Interviewer: The target is a bacterial HTH luxR-type domain-containing protein, with this sequence: MLVYLAALDSERERTKFEQVYLTYRQVMFYTANSILHDPQLAEDAVHQAFLRILDHMQNIGEVECPQTKSFVVIIVRNISINLYNSRKKKAVVSFDELENWTADTAAVPVDEVESREGYMHLMDLIDRLPEGYRSVLMLKYDNGFSTGEIASMLNLSEENVKKRLQRAKKKLEQELLTEEVNI

The starting minibinder is: GPFRVLMRALGRAREAGFTDRQLLRLDIEGVLMILRGDPDEPDDYDALSSAFDALFDEIAANQ

Co-folded model of the target and the binder:
């Protein structure tokens, strides 16, 4: 923690970052290790995630809220997937493994947030989407980040973020229209 | 973000006595309205809220 605090110029930011760290470090490690199955590599993933969070402290309003939880979990998850892929060269993490893993750790997804009156049906539909689609949709439309900011957070080009958003929107739209017909 | 603006509109519709079917309609159409917007355009939450209010009124009229 001390190394991260040295990167911040204001006492307010240091206090805010300390709260983020204490609140989320354990769930971030659990998320990382559930992907990596290697505690040392999972700690490296958590460290890289906090470095990314330092660069985006202005995007964090309240520390203990669904948006912040989603933000930190998405960051550490994507870093963990990249580390997993880089370590092996053999098995690429399949969409099925990611999807199943995400469902098994549902305590982290935004739809597990208490008292989400007003769009519970939307959250149910989003839960049925692959993790990569759900992540960009939530960052864009729940958290309110720009495509450039999402690209920086996920270490993707802005073009790749836009393409992923387009695919995710199309998939969610298909699910919504299917639900409307069946109702 | 935009989903949160929709959530507030859905809350108002629930307080106004919308049936479950009307709430579902507002939810689906509200999400589609958000998704069909230009992701490169800056968010205008006042314009979005006004658009949801118009959708709310349309659904209440049962037209």

Designer: All the structures and binding outcomes here come from computation, not from measurement.

Interviewer: What does the binder mutation Gly11Ala do?

Designer: Predicted binding is stronger, and this becomes the current lead. The starting design has no dependable modelled position on the target. Ala11, in the first helix, makes no lasting target contact, so any benefit is probably indirect, perhaps from alanine's preference for helices.

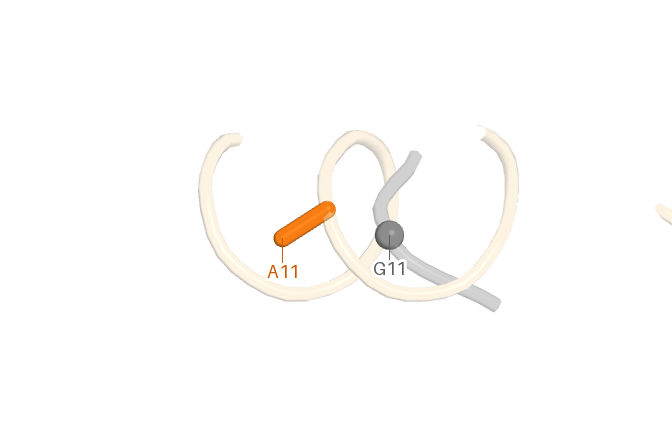
Gly11Ala, with no target residue near enough to draw; close-ups show old side chains in gray, new ones in orange and target residues in blue. The close-ups each come from a single predicted structure, whose polar contacts are dashed; the description keeps to bonds found in a majority of the models.

Interviewer: And Phe3Trp with Leu35Asn?

Designer: A large predicted loss, with no reliable docking left. In the lead, Phe3 nestles against the target's Leu122, Ile126, Tyr141 and Asp142, while Leu35, in the second helix, lies against its Tyr141, Lys169 and Leu172. Extra bulk or a polar amide could disturb these largely hydrophobic contacts.

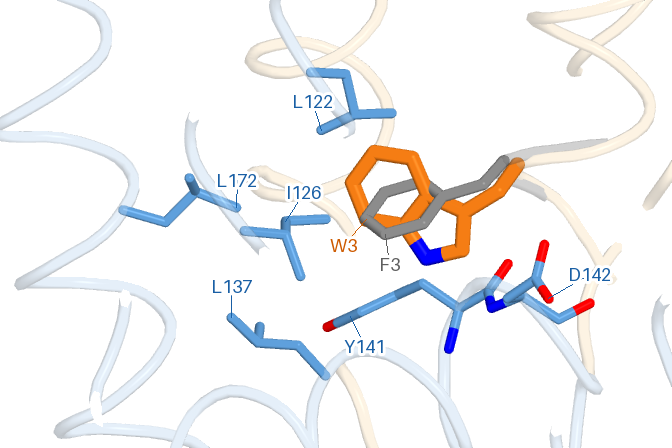
Phe3Trp overlaid on the earlier pose, near target Leu122, Ile126 and Tyr141.

Interviewer: What about Leu35Tyr and Pro39Met?

Designer: The modelled interface deteriorates sharply, and the binder's placement becomes uncertain. Tyrosine may be too large for leucine's site. Methionine also removes the rigidity of Pro39, a loop residue whose backbone hydrogen-bonds to target Lys140. Either could be responsible.

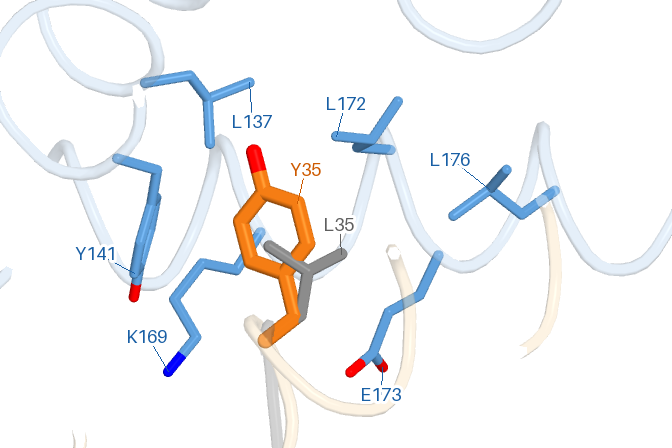
Leu35Tyr overlaid on the earlier pose, near target Tyr141, Lys169 and Leu172.

Interviewer: How do Leu24Lys and Arg25Leu fare?

Designer: Predicted binding is much stronger, and both enter the current lead. In the second helix, Lys24 keeps leucine's packing against target His121 and Ile183 and adds a salt bridge to Glu179. Leu25 rests on the target's Glu180 and Ile183, where arginine had no stable contact. Charge pairing and nonpolar packing may both contribute.

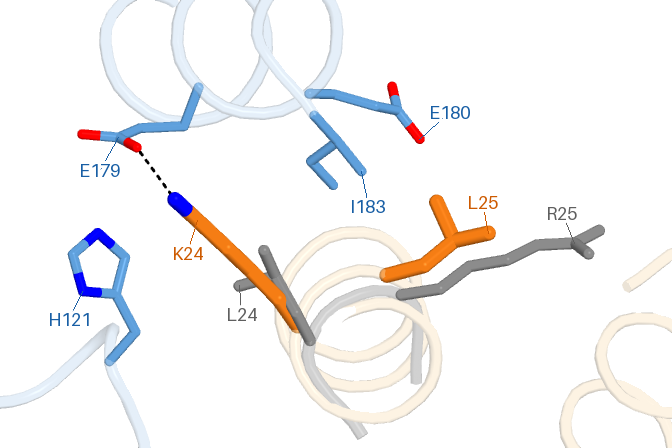
Leu24Lys and Arg25Leu with target His121, Glu179, Glu180 and Ile183.

Interviewer: What happens with Arg14Lys and Leu32Ala?

Designer: The pair underperforms in silico. Neither residue at binder position 14 holds onto the target. Leu32, however, covers target Glu173 and Leu176, whereas alanine only grazes Leu176. The binder also loses Leu25's packing and Arg36's salt bridge to target Glu173, suggesting that the smaller side chain loosens the second helix's grip.

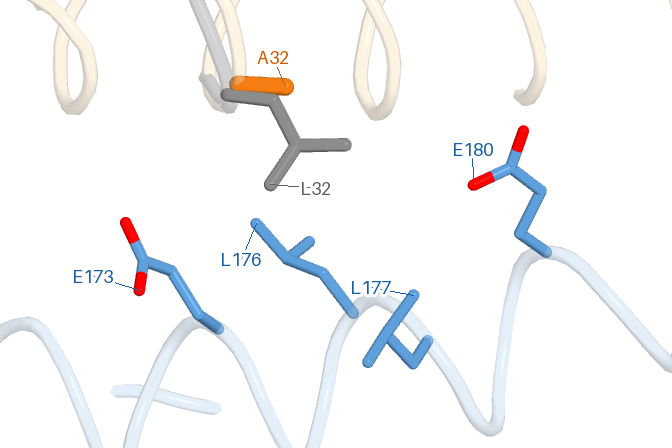
Leu32Ala with target Glu173 and Leu176.

Interviewer: And Ala11Leu with Leu25Glu?

Designer: Predicted binding is far weaker, with no trustworthy pose. Ala11 has no persistent contact to lose, but Leu25 sits against target Glu180 and Ile183. Glutamate there would trade nonpolar packing for a negative charge beside another, a plausible cause, though Leu11 could also interfere.

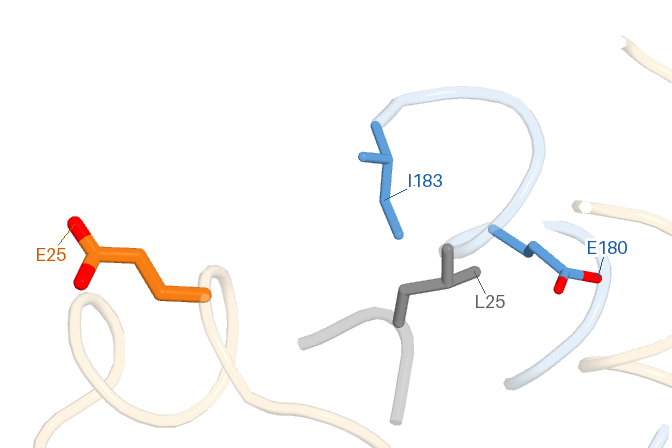
Leu25Glu overlaid on the earlier pose, beside target Glu180 and Ile183.

Interviewer: What comes of Gly1Ser and Leu35Trp?

Designer: A large predicted loss, leaving the docking unresolved. In the lead, Gly1 shares a backbone hydrogen bond with target Asp142, which serine could in principle keep. I suspect tryptophan fits poorly among the target's Tyr141, Lys169 and Leu172, but this step cannot separate the mutations.

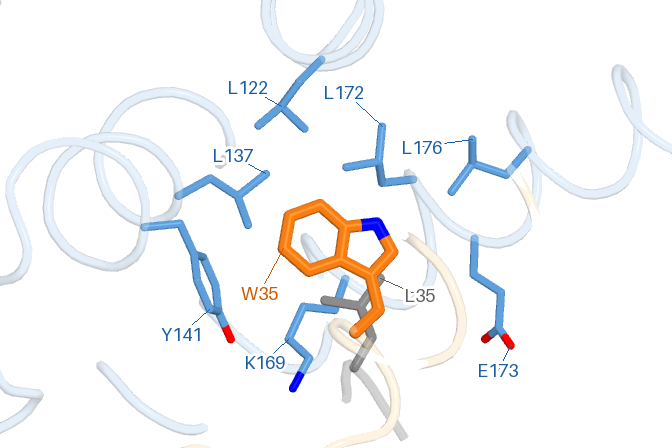
Leu35Trp with target Tyr141, Lys169 and Leu172.

Interviewer: How about Arg8Leu and Glu29Ser?

Designer: The modelled interface deteriorates greatly. Position 8, in the first helix, has no firm contact before or after. Serine in the second helix removes Glu29's charge clash with target Glu180, but also its packing there. The binder shifts, and Leu25 loses its contacts. Relieving a repulsion apparently isn't enough in this combination.

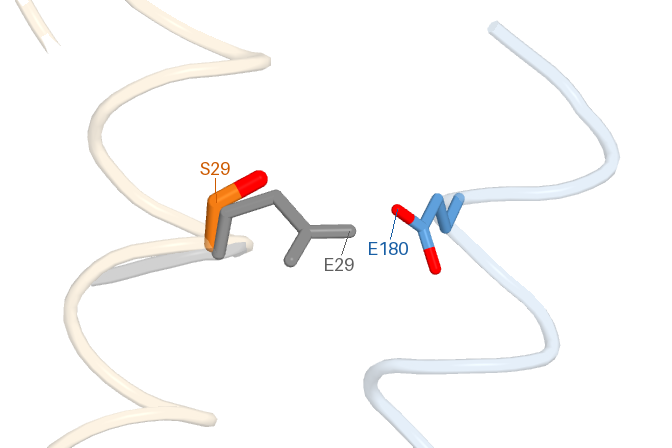
Glu29Ser beside target Glu180.

Interviewer: What about Ala11Gly with Glu29Arg?

Designer: This outperforms the current lead in silico and replaces it. Arg29 turns the repulsion with target Glu180 into a salt bridge, although Leu25 stops touching that glutamate. The restored Gly11 just brushes target Val113 and Ser115. Charge reversal looks the likelier explanation, but it isn't isolated here.

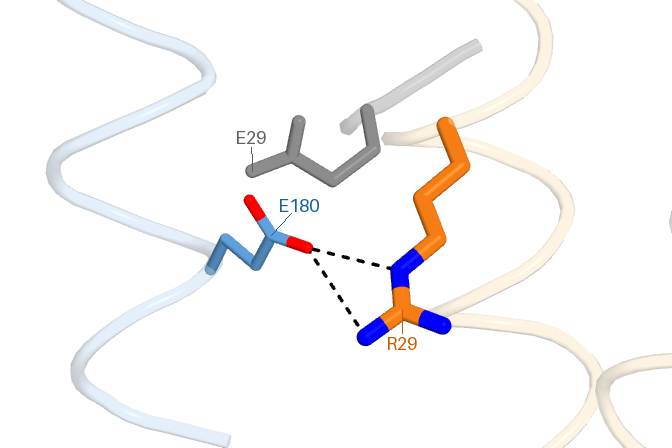
Glu29Arg beside target Glu180.

Interviewer: And Arg14Glu with Glu15Arg?

Designer: A predicted gain, so both are carried forward. Glu14 gives up arginine's salt bridge to target Glu117 and sits near that like charge, but packs against and hydrogen-bonds to target Ser115. Arg15 hydrogen-bonds to the target backbone at Val110 and Val113 and leans on Val110, where glutamate made no regular contact. These additions along the first helix seem to outweigh the lost bridge.

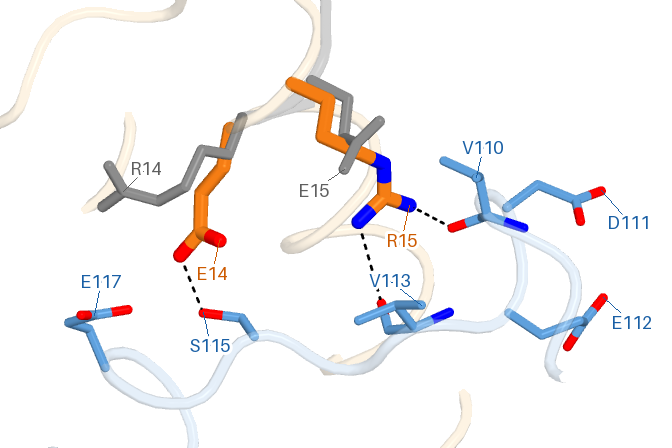
Arg14Glu and Glu15Arg with target Val110, Val113, Ser115 and Glu117.

Interviewer: What do Ile28Arg and Leu35Phe do?

Designer: Predicted binding is weaker. Arg28 forms a salt bridge with target Glu179 but gives up isoleucine's contact with Leu176. Phe35 keeps leucine's partners and also reaches target Leu137. Meanwhile, the binder's Arg29 and Arg36 lose their salt bridges, and its Val31 leaves target Leu122. The larger side chains may unseat the helix.

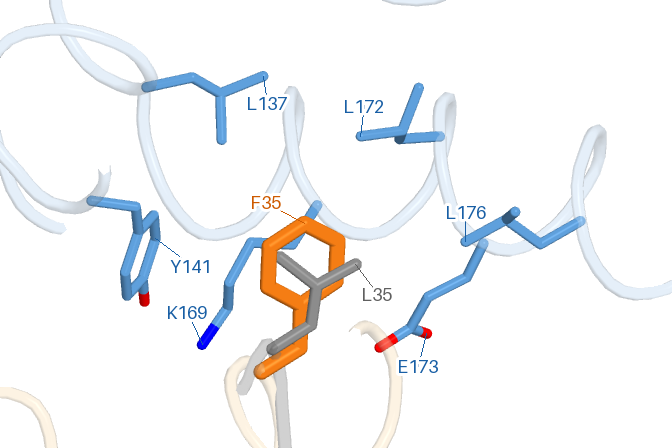
Leu35Phe with target Leu137, Tyr141, Lys169 and Leu172.

Interviewer: What about Lys24Arg alone?

Designer: Predicted binding is essentially unchanged, so the lead stays. Lys24 now touches only target Ile183. Arginine keeps that, hydrogen-bonds to target His121 and pairs with Glu179, while binder Arg4 picks up target Ser34. The contacts don't explain why no gain follows.

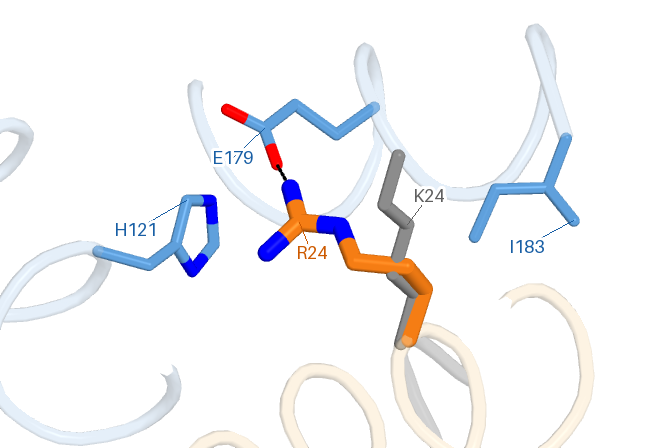
Lys24Arg with target His121, Glu179 and Ile183.

Interviewer: And Phe3Trp by itself?

Designer: It underperforms in silico. Tryptophan retains phenylalanine's packing and its backbone hydrogen bond with target Tyr141, and extends to the target's Leu137 and Met138. No lost contact accounts for the result; the bigger ring may simply crowd the pocket.

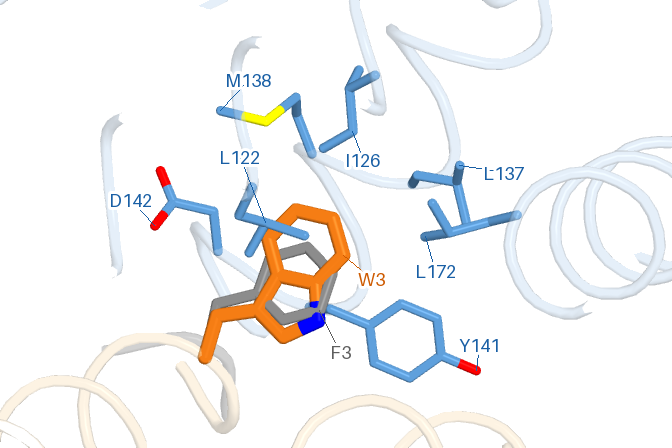
Phe3Trp with target Leu122, Ile126, Leu137, Met138 and Tyr141.

Interviewer: How does Gly11Ala do with Lys24Arg?

Designer: The modelled interface holds about level, and neither is kept. Ala11 settles against target Val113 and Glu114, but binder Glu14 stops packing on target Ser115, possibly an even trade. Arg24 here touches only target Ile183, just like lysine.

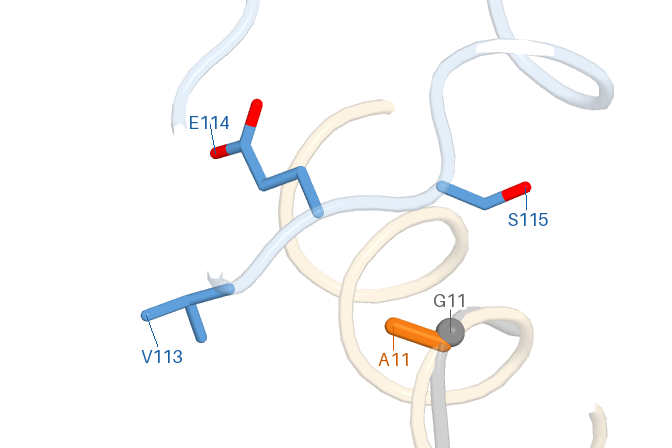
Gly11Ala with target Val113, Glu114 and Ser115.

Interviewer: What of Pro2Glu and Phe18Leu?

Designer: No clear predicted gain or loss. Glu2 keeps proline's packing on target Tyr141 and adds a backbone hydrogen bond to it, plausibly because it has the amide hydrogen proline lacks. Loop position 18 stays off the target. Elsewhere, Arg4 loses its hydrogen bond to target Tyr119, and Leu35 its packing on Tyr141.

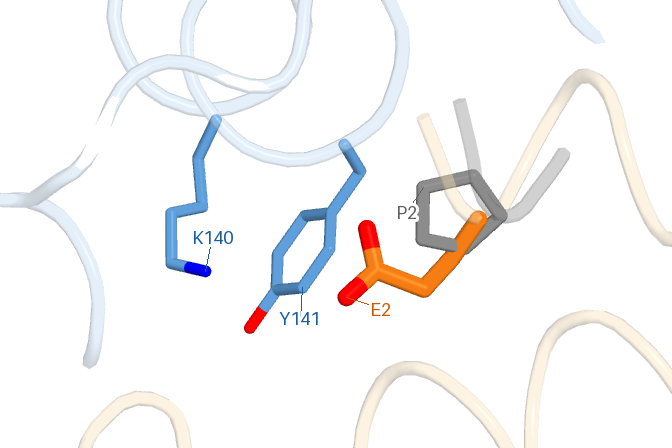
Pro2Glu with target Lys140 and Tyr141.

Interviewer: And Pro2Glu with Gly11Ala?

Designer: This roughly matches the current lead in silico, without replacing it. Glu2 again bonds to the backbone of target Tyr141, and Ala11 meets target Val113 and Glu114 while Glu14's packing on target Ser115 disappears. Alanine's early benefit doesn't show in this background.

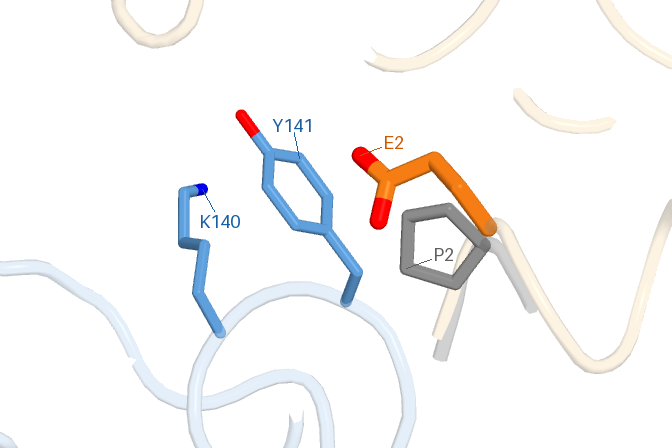
Pro2Glu beside target Lys140 and Tyr141.

Interviewer: How about Gly11Ala with Asp27Leu?

Designer: Predicted binding stays about the same. Ala11 contacts target Val113, Glu114 and Ser115, again with Glu14's packing lost. In the second helix, Leu27 swaps aspartate's hydrogen bond to target His121 for packing against it, suggesting that this bond is dispensable.

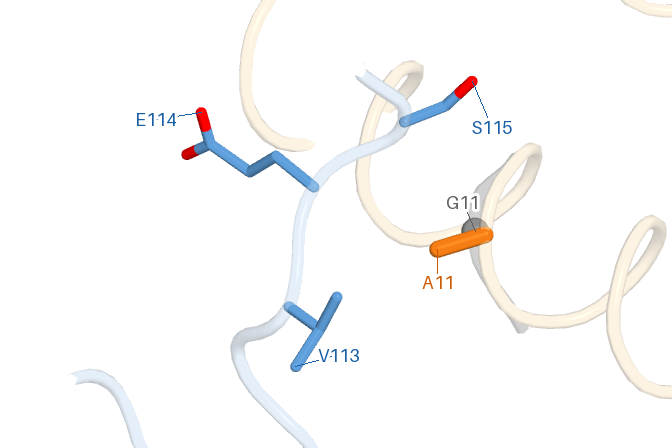
Gly11Ala beside target Val113, Glu114 and Ser115.

Interviewer: What happens with Asp27Phe and Arg29Glu?

Designer: The design comes out about even in silico and isn't adopted. Phe27 exchanges the hydrogen bond for broad packing on the target's Gly118, His121, Leu122, Leu125 and Leu176. Glu29 restores the clash with target Glu180, and binder Val31 loses target Leu122. The effects may cancel, but Phe27 is never seen alone.

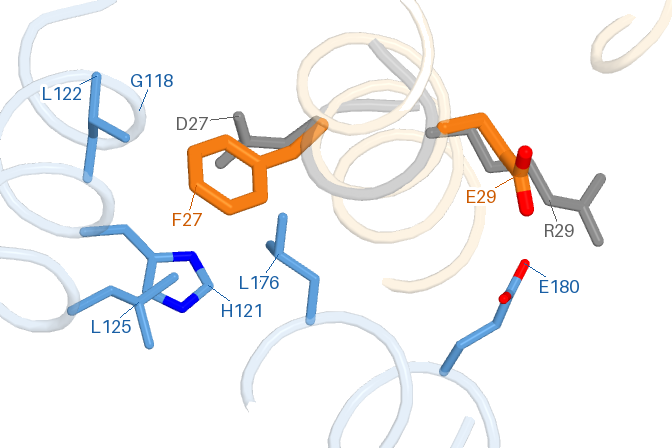
Asp27Phe and Arg29Glu with target His121, Leu122, Leu125, Leu176 and Glu180.

Interviewer: Which design is best overall?

Designer: The one carrying Arg14Glu, Glu15Arg, Leu24Lys, Arg25Leu and Glu29Arg, with position 11 back at glycine. Its modelled interface is confident, and predicted binding is much stronger than at the start: GPFRVLMRALGRAERAGFTDRQLKLLDIRGVLMILRGDPDEPDDYDALSSAFDALFDEIAANQ

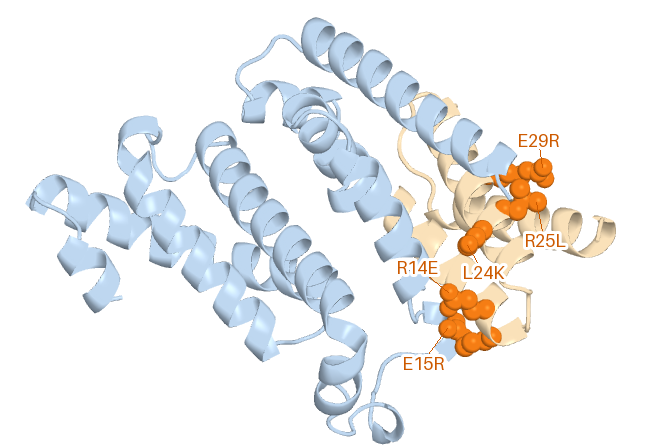
The final complex, with the target pale blue, the binder pale orange and side chains differing from the start as orange spheres.

Interviewer: What does this target want from a binder?

Designer: The predictions favor a hydrophobic centre with well-fitted side chains. The binder's Phe3 sits against target Leu122, Ile126 and Tyr141, and its Met7 against Tyr119. Along the second helix, Leu25, Ile28, Val31, Leu32, Ile34 and Leu35 cover a surface including target Tyr141, Leu172, Leu176 and Ile183.

Around that centre, they favor positive charges facing the target's acidic residues: binder Arg4 and Arg8 with Glu114, Arg29 with Glu180, and Arg36 with Glu173. Lysine or arginine serves at binder position 24. Hydrogen bonds from Glu14 and Arg15 hold the target stretch from Val110 to Ser115, while binder positions 2, 11 and 27 appear more tolerant.

The clearest thing to avoid is tryptophan at binder position 3. Replacing Leu35, shrinking Leu32, putting arginine at 28, glutamate at 25 or serine at 29 also accompanies predicted losses, though always alongside another mutation. Extra contacts alone don't guarantee a predicted gain, so check what each mutation displaces elsewhere.